Designing a minibinder against a PemK/MazF family toxin

The target is a type II toxin-antitoxin system PemK/MazF family toxin from Bacillaceae.

Target sequence: MLKQGDIIMVNVNPTKGHEQAGHRPFIILSNKHYNNVSTLVIGCSISNTSSDWVFNVDLPEGMKTTGKIKTDQLRSLDLGARGYRFVESAPEEVVVECLEKLNAIVDSE

Starting binder: SEEEEERKRKIKELVEKLKELLKQLEEAINDIEKVAELFKKHDNLMKELDKYQDDEEDDKEFAELHVEQIKVFKAMESIDAEEFEEALKKQ

The predicted pose of the binder on its target:
């Protein structure tokens, strides 16, 4: 079973048919409890961008996955319906930083 | 295109239904059986919405929805996990 911090390559264009479907790296951020009760996972896209946008989280050097996690692009995905492939697990400190960024986005002070 | 306009209309319809369910979930937070019922409905609508979602096309609509989802799901953290799972099985 996939878990928080896992990075997958997932089909992000399910409506465009097989020949036009794209796959993008995606990090799972939903926790064990949510993943047990929902048929979807929640997470964020990862893309190669030169932007130093405050809500982007860098992946450490040496990982198979390259790019920045875009914590302002939260997605809920039905992985059972989409094609995906497991790549690797991100370090805990990456997950913690992502959760802090998300909390900053949703906190109403 | 007519197909793209229909997709966007369906997405908007589903997003509005999901927002209403989130409001109902928040209002029912102290009634575990009702929360389980509404969470299941929300989950089913999210599966339906996912069929229409393509990469990066609808960011503004989804950002607002996800903010509300996180707020409601954080409020649900006070619910006993085992009781909630049992209530979901009854749905």
């Amino acid at each position: 079973m996939l878990k928080q911090g896992d990075i997958i390559m997932v089909n992000v264009n399910p409506t465009k048919g097989h020949e036009q479907a794209g796959h993008r790296p995606f990090i799972i951020l939903s926790n064990k409890h949510y993943n047990n009760v929902s048929t979807l996972v929640i997470g964020c896209s990862i893309s190669n961008t030169s932007s130093d946008w405050v809500f982007n989280v860098d992946l450490p050097e040496g990982m198979k996955t390259t790019g920045k996690i875009k914590t302002d692009q939260l997605r809920s995905l039905d992985l059972g319906a989409r094609g995906y492939r497991f790549v690797e697990s991100a370090p805990e400190e990456v997950v913690v930083e992502c959760l802090e960024k998300l909390n900053a986005i949703v906190d109403s002070e | 295109s007519e197909e793209e306009e229909e997709r966007k209309r369906k997405i908007k319809e589903l997003v509005e239904k999901l927002k209403e369910l989130l409001k109902q979930l928040e209002e029912a937070i102290n009634d575990i059986e009702k929360v389980a019922e509404l969470f299941k409905k929300h989950d089913n609508l999210m599966k339906e919405l996912d069929k229409y979602q393509d990469d990066e096309e609808d960011d503004k609509e989804f950002a607002e929805l996800h903010v509300e989802q996180i707020k409601v799901f954080k409020a649900m953290e006070s619910i006993d996990a085992e009781e909630f799972e049992e209530a979901l099985k009854k749905q």

Every structure and outcome here is a computed prediction, and none has been checked by experiment.

We begin with K51R and F73M, which together are predicted to diminish binding relative to the starting design, our reference. Binder position 51 only grazes target T15 with either side chain. In helix 4, F73 lies against target Y34, whereas methionine meets target S30. Losing an aromatic pairing may be the cost, though we cannot separate the changes.

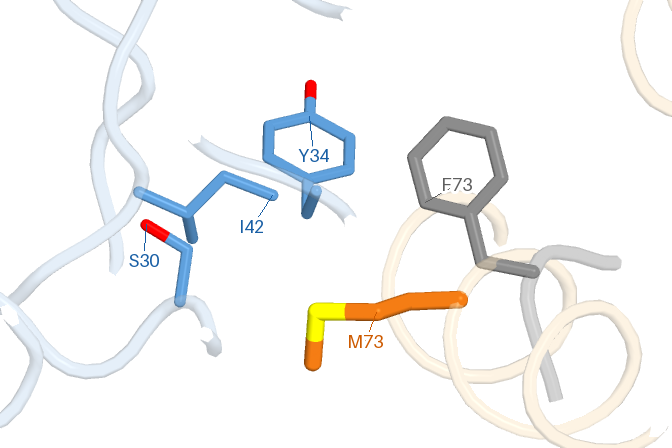
F73M beside target S30, Y34 and I42, with the old side chain gray, the new one orange and target residues blue. These views use one predicted model apiece and draw its polar contacts as dashes; only those that persist from model to model count as bonds in the text.

With D43Q and K71W, predicted binding is again weaker. D43, in binder helix 2, hydrogen-bonds to target S38 and T39; glutamine keeps S38 and reaches L40 but lets go of T39. Tryptophan at 71 only skims target V106, as lysine does, so its bulk seems to offer little in return.

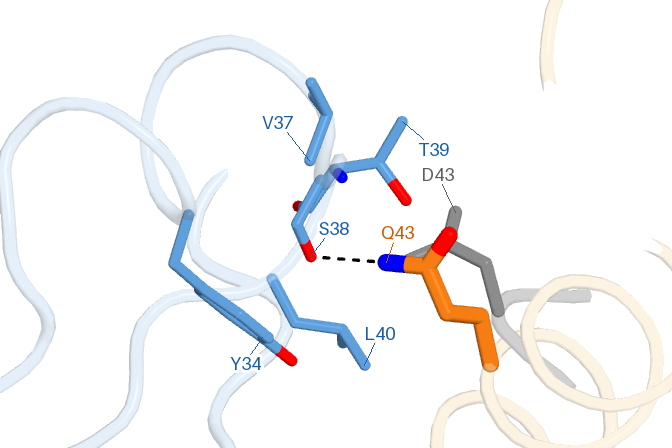
D43Q with target S38, T39 and L40.

The next step, V67L, gives a design predicted to bind more weakly. Valine in helix 4 rests on target V106, while leucine merely brushes target I105 and V106. Both side chains are hydrophobic, so the difference may lie in shape.

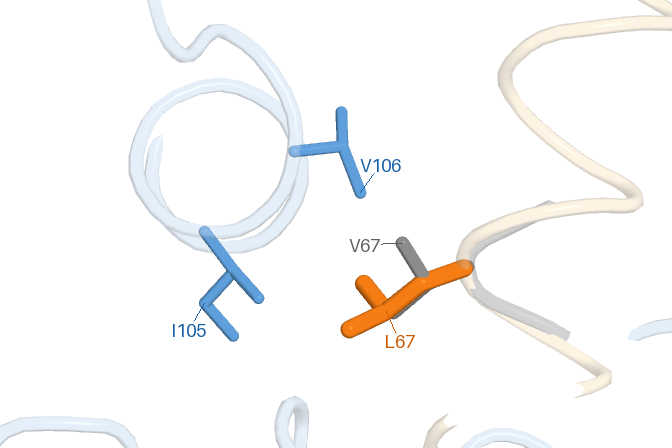
V67L next to target I105 and V106.

Changing I70L and L88H together leaves predicted binding about the same, and the reference stays. The binder shifts, and its position 70 trades target L74 and V106 for L29, S30 and I42. Histidine at 88 keeps leucine's contact with target V37, while binder D43 loses its hydrogen bonding to target T39. Gains and losses may roughly cancel.

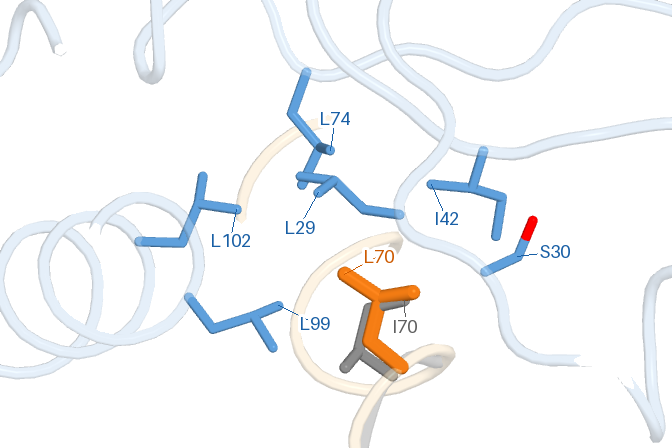
I70L among target L29, S30, I42 and L74, with the old binder laid onto the new pose.

H66N with V67K also makes little difference to predicted binding, and neither is kept. Asparagine preserves histidine's hydrogen bond to the backbone of target L74 but gives up target R75 and S76. Binder Q69 now bonds to that serine, perhaps compensating, and lysine at 67 leans on target I105 instead of V106.

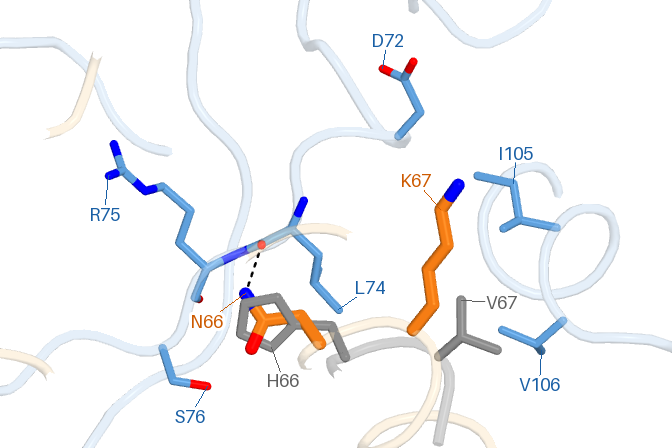
H66N and V67K with target L74, R75, S76, I105 and V106.

Q53I, in the loop after helix 2, is predicted to diminish binding. Its backbone hydrogen bond to target R82 survives, so the cause may lie elsewhere. Binder D50 comes close to the likewise negative target D78, and binder H66 loses its bond to target S76.

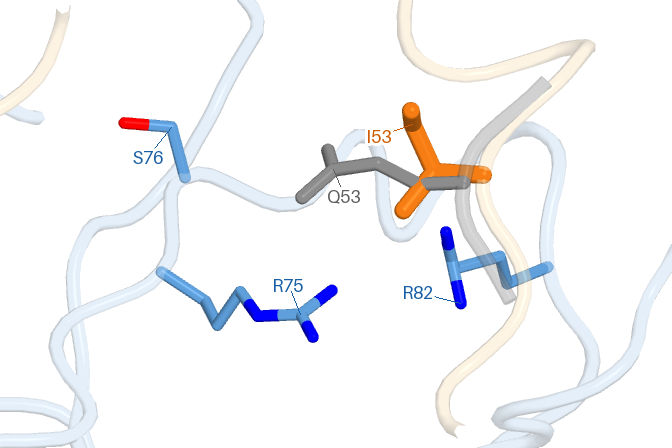
Q53I near target R75, S76 and R82.

Now we take E57K and A81P. Predicted binding is stronger, and this design becomes the reference. In helix 3, E57 has no lasting partner, while K57 bonds through its backbone to target R75. In helix 5, proline turns alanine's glancing touch on target H33 into packing. Either change, or both, could be responsible.

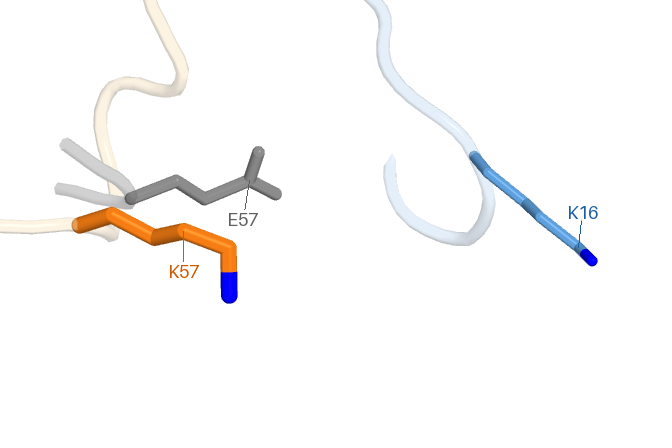
E57K shown with target K16.

Q53I returns on this new reference, and the result is predicted to bind more weakly. Here glutamine hydrogen-bonds to target R75, whereas isoleucine, with no polar group on its side chain, only grazes target N13 and R75. A new salt bridge from binder D55 to that arginine apparently does not make up the loss.

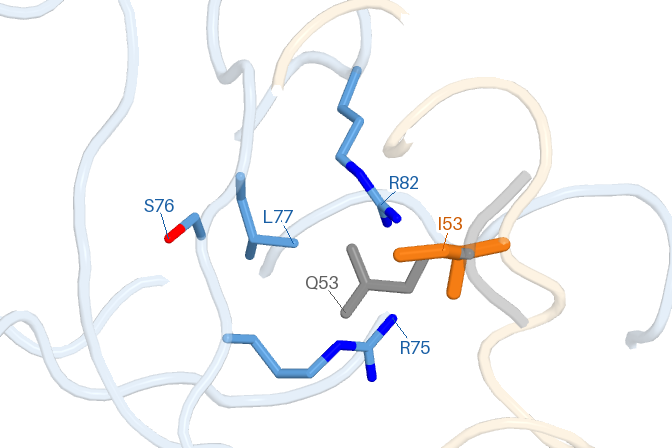
Q53I alongside target R75, S76, L77 and R82.

E77R, in helix 4, is predicted to boost binding and is carried forward. Neither side chain holds a steady contact with the target, so direct contacts do not explain this. The binder does shift, bringing its Q53 against target R75 and its K74 into a salt bridge with target D107. The charge reversal may act indirectly.

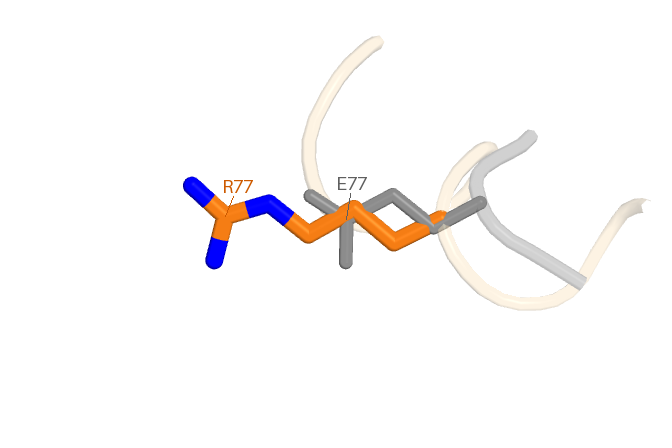
E77R, with no target residue near enough to draw.

Predicted binding is weaker after M46L and F84Y. Leucine in helix 2 retains target L40 and adds S76. In helix 5, phenylalanine sits against target V37, but tyrosine scarcely reaches V37 or Y34. The added hydroxyl may suit this nonpolar contact poorly, though the step isolates neither change.

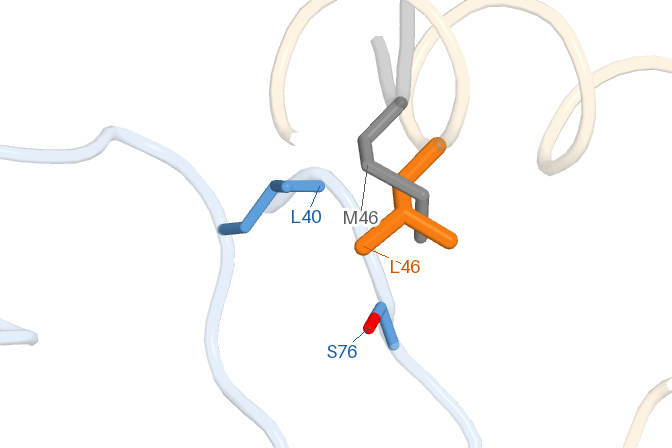
M46L beside target L40 and S76.

The change H66Y is predicted to diminish binding. Histidine hydrogen-bonds to target S76 and the backbone of target L74. Tyrosine lies against target L74, R75 and S76 without those bonds, which suggests that its packing does not repay their loss here.

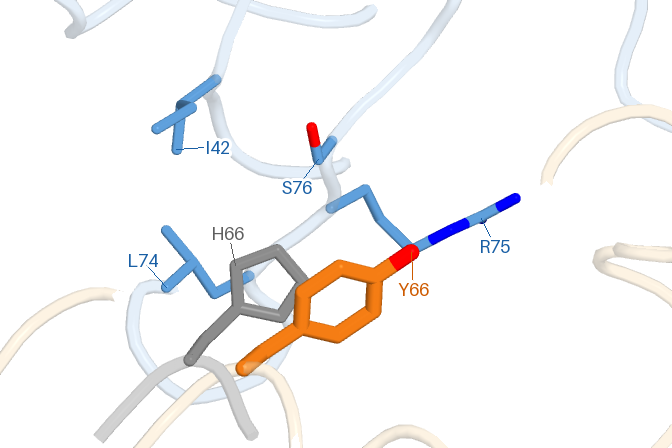
H66Y with target I42, L74, R75 and S76.

Combining H66Y with K74L gives a design predicted to bind more tightly, and both enter the reference. Binder position 74 gives up a hydrogen bond to target N103 and the salt bridge to D107, and leucine settles against target L102, N103 and V106. Tyrosine leaves histidine's partners for target D72 and Q73. Since H66Y alone is unfavorable, K74L makes the difference in this pairing, probably by covering a largely hydrophobic face of the target helix.

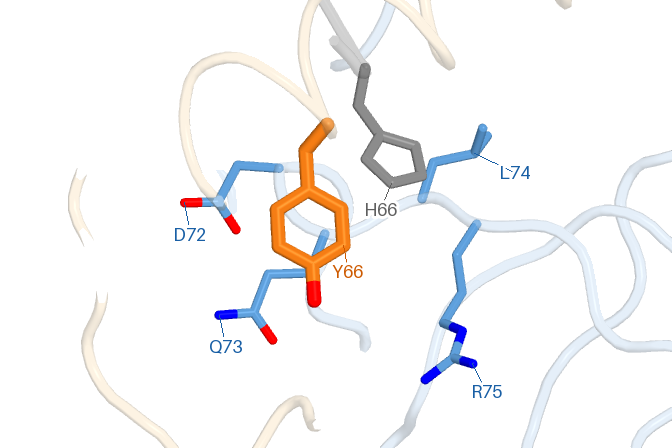
H66Y near target D72, Q73, L74 and R75, with the old binder superimposed on the new pose.

With L88M, predicted binding is stronger, and we update the reference again. Both side chains contact target V37 from helix 5, but nearby binder F84 now meets target Y34. Flexible methionine may let this part of the helix seat better.

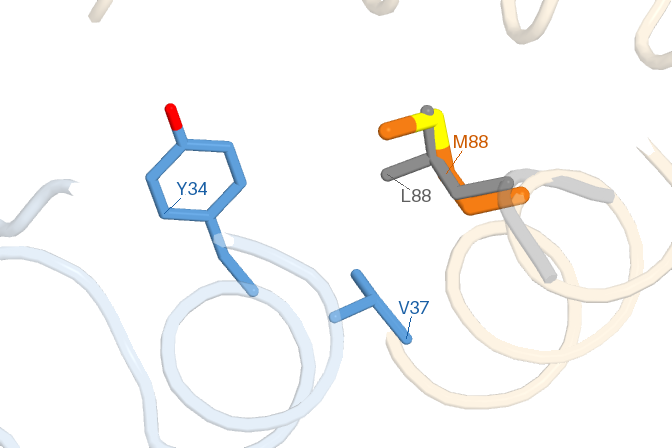
L88M next to target Y34 and V37.

D59E is predicted to diminish binding sharply. Aspartate in helix 3 touches and hydrogen-bonds to target Q73; glutamate finds no stable partner. Binder D43 also loses target Y34, and binder D50 nears the like charge of target D78. The change preserves charge, so the extra length is the likely problem.

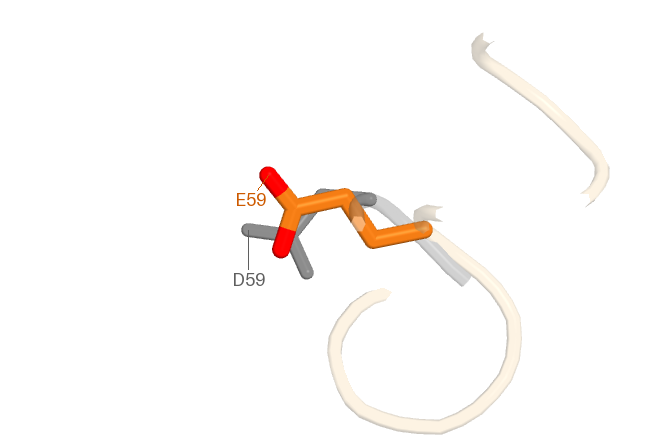
D59E, with the old binder laid onto the new pose and no target residue close enough to show.

V67T and F73Q make predicted binding far weaker. Position 67 leaves target E109 and only brushes V106. In the reference, binder F73 nestles among target L29, I42, L74, L99 and L102, of which glutamine keeps just I42 and L74. A polar amide in that greasy pocket is a plausible cause, although V67T may contribute.

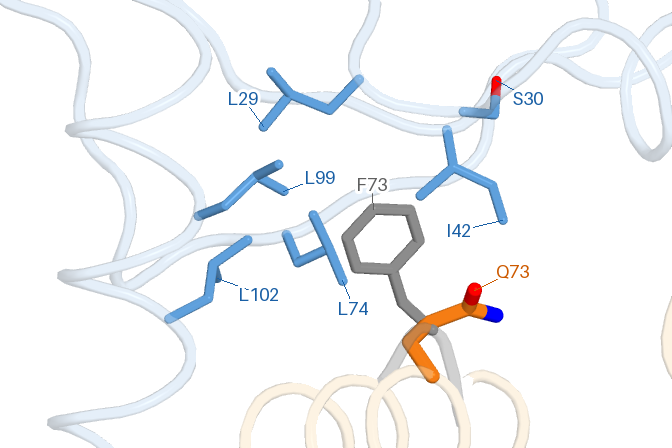
F73Q among target L29, I42, L74, L99 and L102.

With E85F, the design is predicted to bind much more weakly. Glutamate in helix 5 hydrogen-bonds to target H33 and N36. Phenylalanine still touches target H33 and V37 but cannot form those bonds, and binder E82 and F84 lose contact with target H33 and Y34, respectively. This spot appears to need a polar partner.

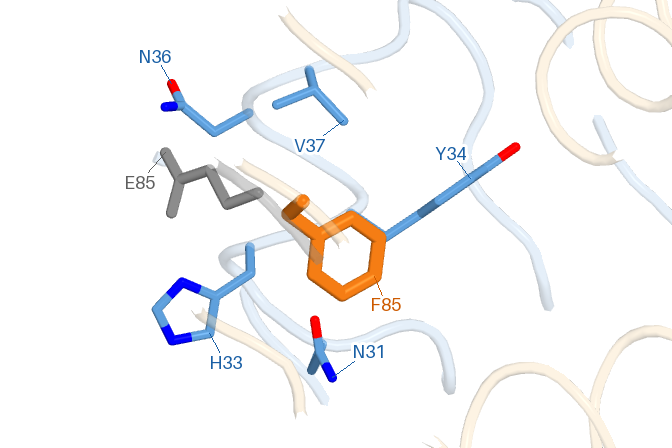
E85F beside target H33, Y34, N36 and V37.

The best design overall carries E57K, H66Y, K74L, E77R, A81P and L88M, and it is predicted to bind far more tightly than the start, with a confidently modelled interface.

Final binder: SEEEEERKRKIKELVEKLKELLKQLEEAINDIEKVAELFKKHDNLMKELDKYQDDEKDDKEFAELYVEQIKVFLAMRSIDPEEFEEAMKKQ

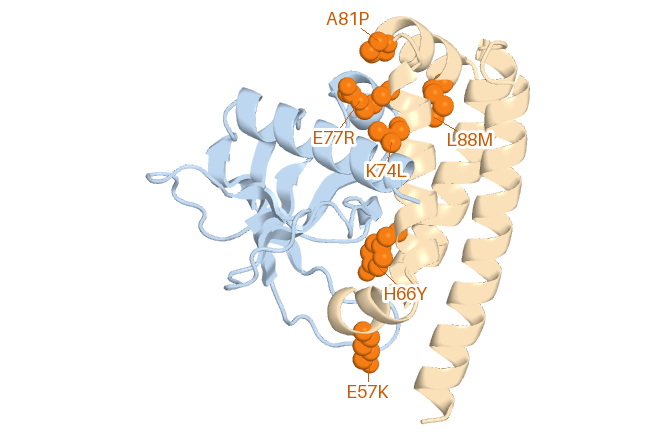
The final complex, with the target pale blue, the binder pale orange and side chains that differ from the start as orange spheres.

So what does this target want from a binder? The predictions favor a hydrophobic face on helix 4, where I70, F73 and L74 cover the target surface formed by L29, I42, L74, L99, L102 and V106. Tyrosine at binder position 66 is favored only alongside leucine at 74, and arginine is preferred to glutamate at 77. On helix 5, they favor F84 against target Y34 and M88 against target V37, with P81 on target H33 supported only jointly with binder K57.

Around that core, the predictions favor polar side chains of suitable reach: binder D43 for target Y34 and S38, D50 for target R75 and R82, Q53 for target R75, D59 for target Q73, and E85 for target H33 and N36. They argue against lengthening binder D59, putting hydrophobic residues at 53 or 85, placing leucine at 67 and, on the evidence of paired changes, giving up the aromatic ring at 73.